# Minibinder mutants against a putative Zn-dependent protease

The target is a putative Zn-dependent protease with an MMP-like domain, from Hyphomicrobiales.

Target sequence: MVQTDLSGDWATRLAPSIDELQSLALNAYAHMPDDFRALSPQIRIEVADFPDEQVMEDLDLDTPYDILCLFEGWGIGERFHLRAQEGPELLTLYRRAILDYWSEHTETLGEIISHILLHEIGQSLGLSELEMERFGSEH

Starting minibinder, the first parent: SGFQPAYMFQLDPKTGGILMQWALLYNGSDHFEHRLPDMEKIFKFLSPEDREEARELYKKVPKDDEALKKFEKLLAKAAEAALAQ

Predicted starting complex, target first:
């Protein structure tokens, strides 16, 4: 048991950076089941501290801490009967809200990131709650 | 889990494209009434009957997969109507 090392490490640690969260998110996505990833081959994953003002206005958010992530995609109509058009599908994770969630719960940061990605990507692909829970429970 | 999904859609009438924005909220609530005025910008391209159906379906999205499929068909119909103008 090496628990004493964890006590000493906190004095010199910084909270995870945007770049570190992006690496965590890309790694979590890469470890998802092959059949899940095959459904979202064009997704881009980015991290920001907070939503911009347009997002705050569009969703009528009272505080930027209210939002964990945002998926934006054009032309998903063939899966959802919407007109398709060119453009990236973009998933943005919001670092400050995620860190706030992490501080209040017993999940690891990696588990939180994996759960967010699974729900956000899964819902954009039309997966049911049961299908998303099945992929999540494989861990 | 505490995660609350929220959907927003925006129509580009020049191209007929629909931007889908889907958010996961933490400790927030679904503010349907606050989002509805923006959705009405899309719904205005529908007949009065389709408009009312779209409003009812939007209340169920994203939690009801059948409602979501029907809602997306109405969005496609609104987009085609917008392009025709």
């Amino acid at each position: 048991m090496v628990q004493t090392d964890l006590s000493g490490d906190w004095a010199t640690r910084l909270a995870p950076s945007i770049d570190e969260l992006q690496s965590l998110a890309l790694n979590a996505y890469a470890h998802m089941p092959d059949d899940f990833r095959a459904l979202s081959p064009q997704i881009r994953i980015e991290v920001a501290d907070f939503p911009d003002e347009q997002v705050m206005e569009d969703l009528d958010l009272d505080t930027p801490y209210d939002i964990l992530c945002l998926f934006e995609g054009w032309g998903i109509g063939e899966r959802f009967h919407l007109r398709a058009q060119e453009g990236p599908e973009l998933l943005t994770l919001y670092r400050r809200a995620i860190l706030d969630y992490w501080s209040e719960h017993t999940e690891t940061l990696g588990e939180i990131i994996s759960h967010i990605l699974l729900h956000e990507i899964g819902q954009s692909l039309g997966l049911s709650e049961l299908e998303m829970e099945r992929f999540g429970s494989e861990h | 889990s505490g995660f609350q999904p929220a959907y927003m859609f925006q129509l580009d009438p020049k191209t007929g494209g629909i931007l889908m924005q889907w958010a996961l909220l933490y400790n927030g609530s679904d503010h349907f009434e606050h989002r509805l005025p923006d959705m009405e910008k899309i719904f205005k391209f529908l007949s009065p009957e389709d408009r009312e159906e779209a409003r009812e379906l939007y209340k169920k999205v994203p939690k009801d997969d059948e409602a979501l499929k029907k809602f997306e068909k109405l969005l496609a119909k609104a987009a085609e109507a917008a392009l025709a103008q």

Every structure and binding outcome here is a computer prediction, not a measurement.

## 1. Mutant K73I

What is the predicted consequence of K73I for target engagement?

Probably no change. Binder position 73, in helix 3, makes no lasting contact with the target as either lysine or isoleucine, which likely explains why losing its charge matters little. The parent stays.

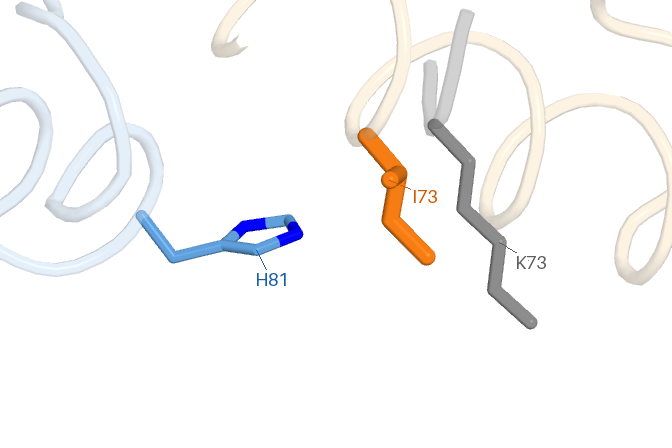
K73I near target His81, with the old side chain in gray, the new one in orange and target residues in blue. Here and below, any dashes link polar atoms that lie close in one sampled model; the discussion ignores those that don't recur across predictions.

## 2. Mutant P5I/L19A

Is predicted binding impaired by P5I/L19A?

Yes, it is impaired. In the parent, Pro5 of strand 1 grazes target Gln123, and Leu19 of strand 2 rests against target Glu72 and Trp74. Alanine would offer that tryptophan less surface, but the mutant cannot be placed reliably on the target, and neither mutation can be blamed alone. Both are dropped.

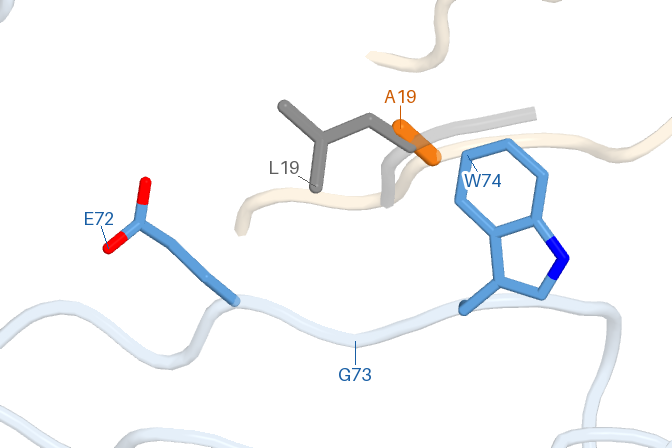
L19A beside target Glu72, Gly73 and Trp74.

## 3. Mutant H34T

What is the computed verdict on H34T: tighter, looser or the same binding?

The same. Binder His34, in helix 1, only brushes target Asp60, and threonine does likewise. So light a contact apparently has no need of the histidine ring. The parent keeps His34.

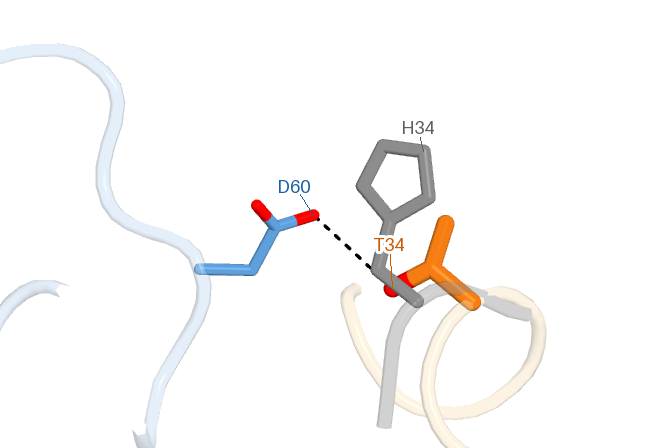
H34T next to target Asp60.

## 4. Mutant M20Q/W22I

Going by predicted binding, would I regret ordering M20Q/W22I?

Probably; it is expected to bind far worse. Binder Met20 and Trp22, in strand 2, both lean on target Phe71, while their backbones hydrogen-bond to those of target Gly73 and Phe71, respectively. The mutant has no trustworthy bound structure. Polar glutamine may be a poor partner for the phenyl ring, but the pair does not separate the two effects. Neither mutation is kept.

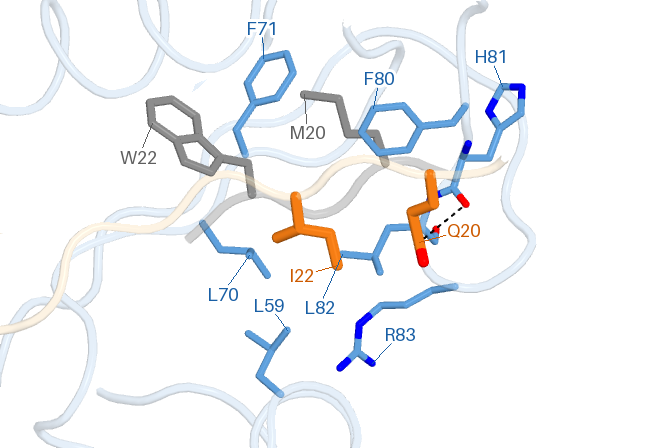
M20Q and W22I among target residues including Leu70, Phe71, Phe80 and Leu82.

## 5. Mutant L19K/D65P

In the computational model, does L19K/D65P tighten or loosen the complex?

It tightens the complex. Binder Leu19 simply lies against target Glu72 and Trp74, whereas Lys19 forms a salt bridge with the glutamate and still covers the tryptophan. In binder helix 3, Asp65 has no stable partner, but Pro65 nestles against target Gly126, Leu127 and Ser128.

Binder Met20 also gains packing with target Gly73, while binder Asp12 and Gln21 lose theirs with target Trp74 and Glu72, respectively. The charge pair, the proline contact or both could explain the gain. This mutant becomes the parent.

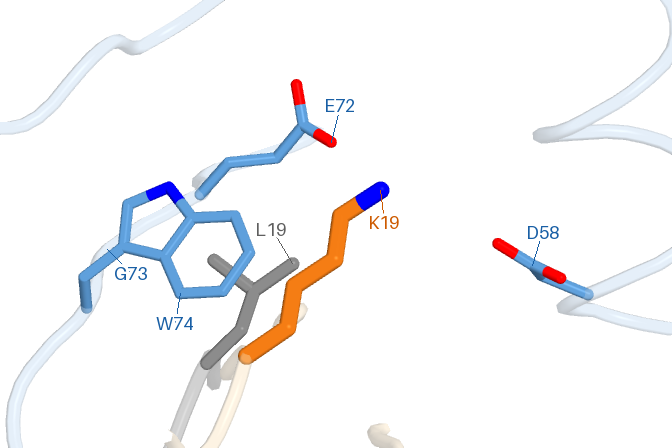
L19K with target Asp58, Glu72, Gly73 and Trp74.

## 6. Mutant S1N/L75I

How is S1N/L75I predicted to affect target engagement?

It probably weakens engagement. The parent's Ser1 has no settled contact, and Asn1 merely skims target Tyr101. In binder helix 3, Ile75 presses against target Ile76, which the leucine hardly reaches, while binder Met20 loses its packing with target Gly73. These mixed changes do not clearly explain the decline. The parent stands.

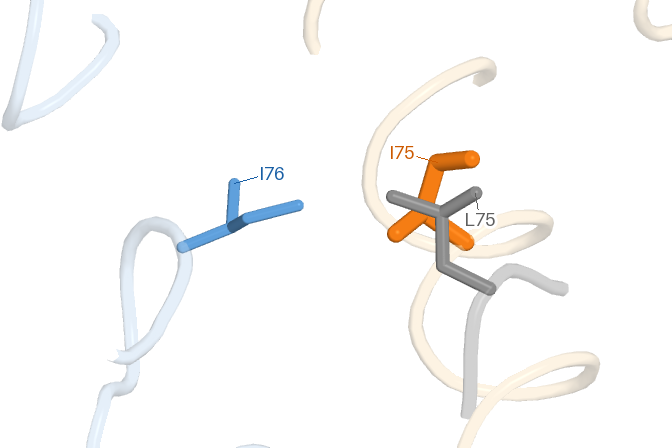
L75I beside target Ile76.

## 7. Mutant H31N

Does H31N impair modelled binding?

Not at all; it enhances it. Binder His31 sits in a loop without a regular partner, whereas Asn31 lightly touches target Asp60 and Asp62. Binder Met20 picks up target Phe80, and binder Arg35 gives up a hydrogen bond to the backbone of target Asp58. A compact amide may fit better beside this acidic loop, though such faint contacts are thin evidence. H31N is carried forward.

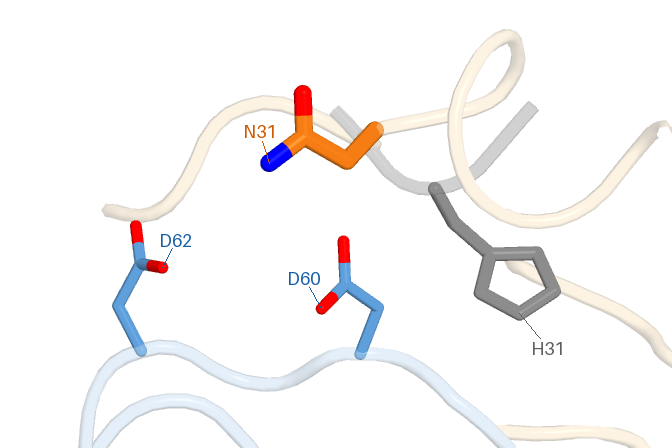
H31N near target Asp60 and Asp62, with the old binder superimposed on the new pose.

## 8. Mutant R35Q

Is binding with R35Q expected to be tighter, looser or the same?

Looser. Binder Arg35, in helix 1, lies against target Leu59, while the shorter glutamine scarcely reaches that leucine or target Asp58. Binder Gln21 also loses its hydrogen bond to that aspartate. Arginine's length and positive charge plausibly suit this acidic stretch, and the parent retains it.

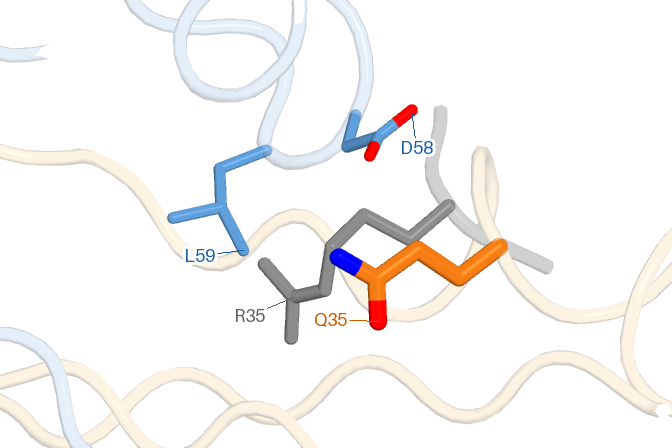
R35Q alongside target Asp58 and Leu59.

## 9. Mutant W22Y/F45K

Would I regret ordering W22Y/F45K, as far as computed binding goes?

Probably; predicted binding gets worse. Binder Tyr22 preserves the tryptophan's backbone pairing with target Phe71 and its packing against target Phe71 and Ser124. It also reaches target Gln123, which binder Pro5 no longer rests on, while binder Asn31 settles against target Asp60.

Binder position 45, in helix 1, has no persistent target contact either way. Lysine there might disturb the binder's own packing, but the contacts do not establish the cause. Both mutations are discarded.

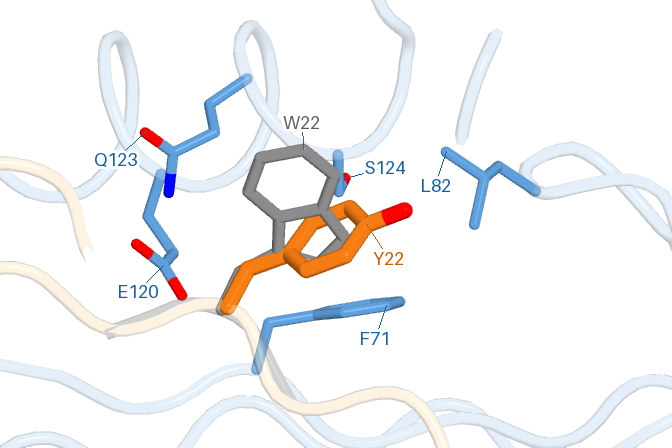
W22Y amid target residues including Phe71, Gln123 and Ser124.

## 10. Mutant I18N

Does I18N tighten or loosen the modelled complex?

It loosens it greatly. Binder Ile18, in strand 2, pairs its backbone with that of target Gly75 and sets its side chain against target Phe80. Asn18 does neither, leaving only glancing contacts. The link from binder Glu72 to target Phe80 also goes, as does the hydrogen bond from binder Gln21 to target Asp58. A hydrophobic, strand-favoring residue seems to hold this end of the strand in place. Ile18 stays.

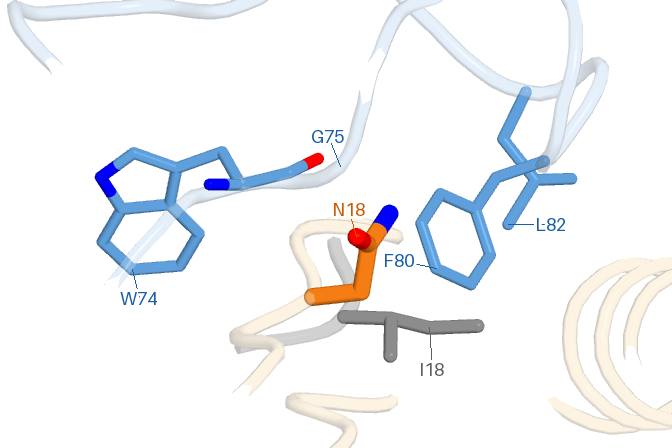
I18N with target Trp74, Gly75, Phe80 and Leu82.

## 11. Mutant A23E

What should A23E do to predicted engagement?

It probably makes it far weaker. Binder Ala23, in strand 2, tucks its methyl group against target Ile67. The glutamate mutant yields no dependable placement, so its contacts are unknown. A longer, charged side chain is presumably hard to house against this nonpolar patch. The parent is unchanged.

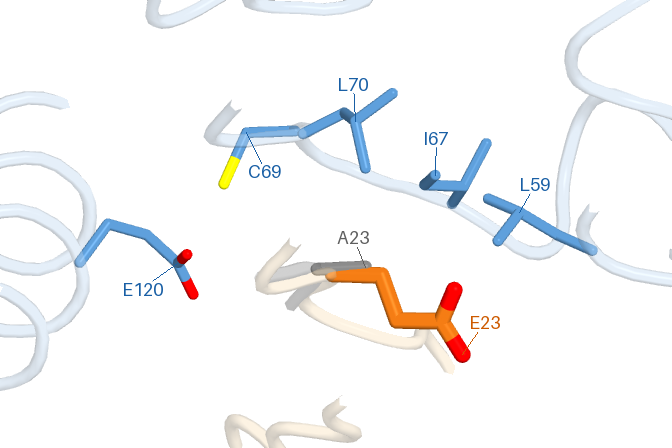
A23E among target Leu59, Ile67, Cys69, Leu70 and Glu120.

## 12. Mutant L25N

Is computed binding impaired by L25N?

Yes, it suffers. Binder Leu25, in strand 2, makes hydrophobic contact with target Ile67, whereas Asn25 only grazes that residue and target Asp66. Other contacts shuffle: binder Met20 replaces binder Trp22 against target Phe71, and binder Pro5 slips off target Gln123. An amide is likely a poor substitute for leucine against a hydrocarbon side chain. The mutation is dropped.

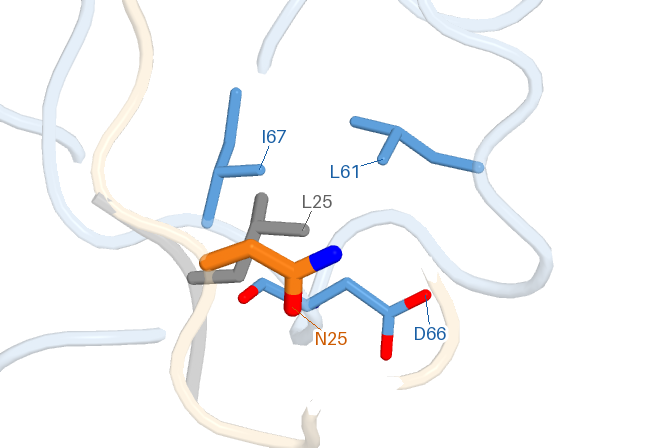
L25N near target Leu61, Asp66 and Ile67.

## 13. Mutant Q10G/A23G

What is the model's verdict on Q10G/A23G: tighter, looser or unchanged binding?

Much looser. In binder strand 1, Gly10 cannot make the glutamine's hydrogen bond to target Asp58. Binder Gly23 lacks the methyl group that meets target Ile67 and only skirts the surface. Binder Gln21 also loses its bond to target Asp58. Glycine's flexibility may further destabilize both strands, though each mutation's share is unknown. Neither is kept.

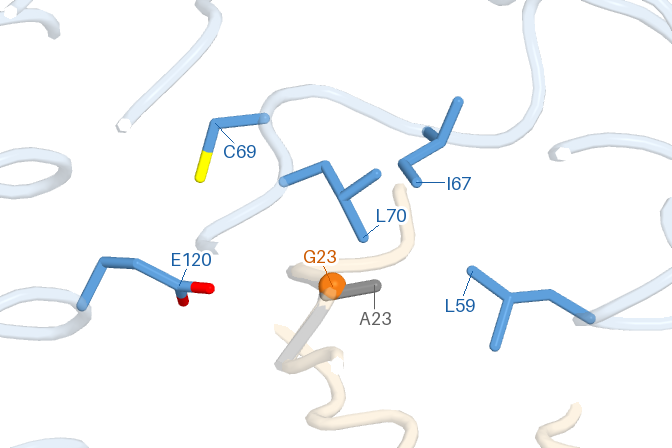
A23G with target Leu59, Ile67, Cys69, Leu70 and Glu120.

## 14. Mutant W22V

Judging by modelled binding, is W22V an order I would regret?

No, it improves predicted binding greatly. Binder Val22 keeps both the backbone pairing and the packing with target Phe71, giving up the tryptophan's contact with target Ser124. Binder Tyr7 now hydrogen-bonds to the backbone and side chain of target Gln123. Binder Met8 settles on target Asp58, although binder Gln10 and Gln21 lose their bonds to it, and binder Met20 leaves target Phe80.

Valine is small and favors strands, so it may let its neighbors seat better than an aromatic ring allows. Its likeness to isoleucine also casts suspicion on M20Q in mutant 4, without proving the case. W22V joins the parent.

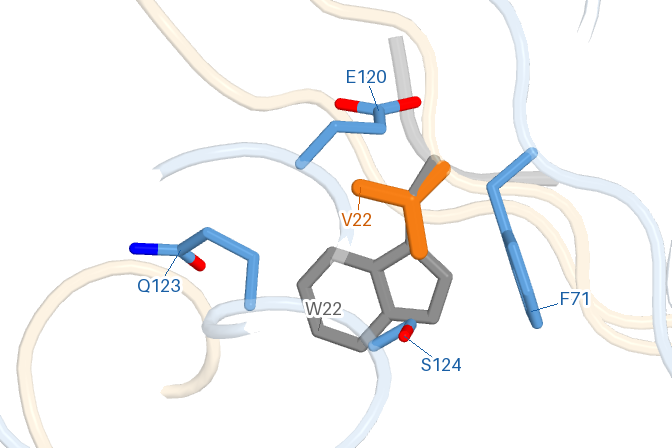
W22V beside target Phe71, Glu120, Gln123 and Ser124.

## 15. Mutant L25N

With Val22 in the parent, does L25N tighten or loosen the computed complex?

It loosens it sharply. Again, the packing of binder Leu25 against target Ile67 dwindles to a faint touch. This time the following loop also lets go: binder Ser29 loses target Asp66, and binder Asn31 loses its hydrogen bond and packing with target Asp60. That may explain the larger penalty. Leu25 remains.

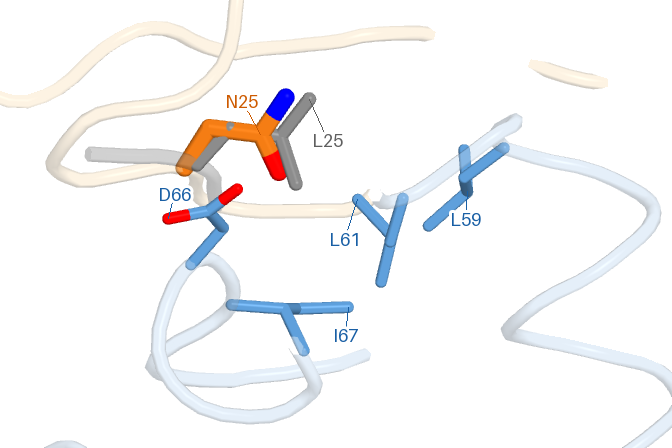
L25N with target Leu59, Leu61, Asp66 and Ile67.

## 16. Mutant P5F/M8F

What consequence is predicted for engagement with P5F/M8F?

Probably none. In binder strand 1, Phe5 extends the proline's contact with target Gln123 to target His119 and Glu120. Binder Phe8 keeps the methionine's contact with target Asp58 but loses target Leu59, and binder Phe3 comes off target Ile116. Gains and losses may cancel, so the parent stays.

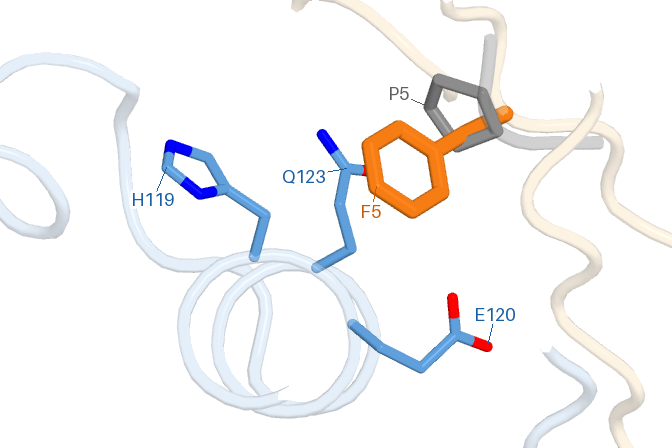
P5F next to target His119, Glu120 and Gln123.

## 17. Mutant E72D

Does the binder mutation E72D impair predicted binding?

No, it is preserved. Either acid at this helix 3 position rests on target Ile76, and aspartate adds a hydrogen bond to the backbone of target Gly77. Binder Tyr7 loses its bond to the side chain of target Gln123, and binder Lys19 loses its salt bridge with target Glu72, which suggests these are dispensable or compensated here. The mutation is not adopted.

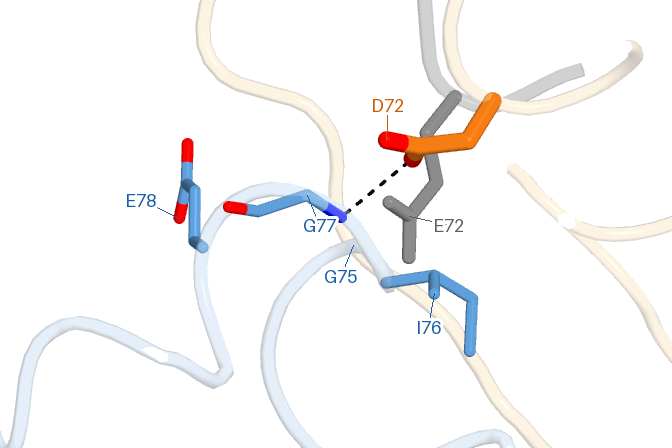
Binder E72D beside target Gly75, Ile76, Gly77 and Glu78.

## 18. Mutant F3Y

Does F3Y give tighter, looser or the same binding in the model?

About the same. Binder Phe3, in the N-terminal loop, lies against target Leu68, Tyr101, His115, Ile116 and His119. Of these, tyrosine retains only Leu68 and Tyr101, while binder Lys19 gains packing with target Glu72. The contacts do not readily explain why the narrower footprint costs so little. The parent keeps Phe3.

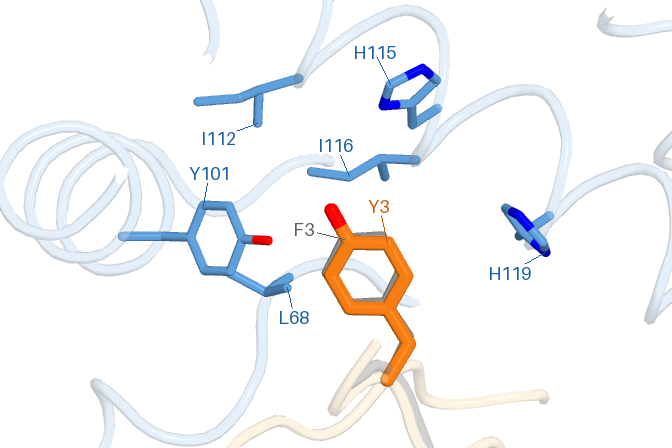
F3Y among target Leu68, Tyr101, Ile112, His115, Ile116 and His119.

## What this target wants from a binder

The best design is mutant 14, which carries L19K/W22V/H31N/D65P. Its interface is modelled with confidence, and it is predicted to bind far better than the start.

Final sequence: SGFQPAYMFQLDPKTGGIKMQVALLYNGSDNFEHRLPDMEKIFKFLSPEDREEARELYKKVPKDPEALKKFEKLLAKAAEAALAQ

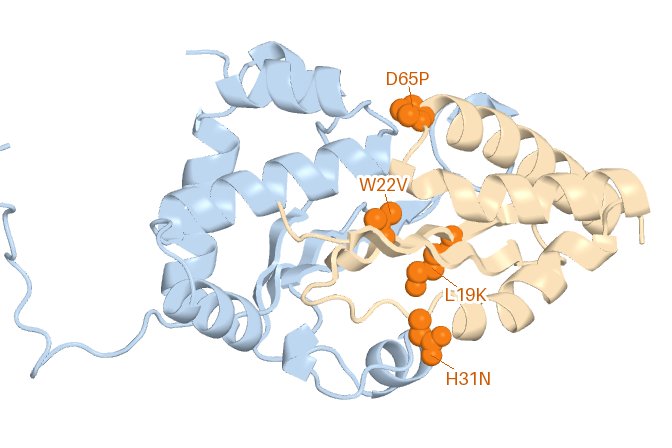
The final complex, with the target pale blue, the binder pale orange and side chains that differ from the start as orange spheres.

The predictions favor a binder strand that pairs with the target's backbone, through binder residues 18, 20, 22 and 24 and the adjoining Tyr26. Along it they prefer hydrophobic Ile18, compact Val22 with Met20 against target Phe71, and small Ala23 with nonpolar Leu25 against target Ile67.

Around that strand, they favor binder Asn31 beside target Asp60, and arginine over glutamine at binder position 35. Binder Lys19 and Pro65 are favored as a pair, their separate contributions unknown. Binder Tyr7 supplies hydrogen bonds to target Gln123, and binder position 3 accepts either phenylalanine or tyrosine. Binder positions 34, 72 and 73 tolerate the mutations tried.

The predictions argue against asparagine at binder positions 18 and 25, glutamate at 23, glycines at 10 and 23 together, and a bulky ring at 22. A close fit along the paired strand appears to matter more than extra side-chain surface.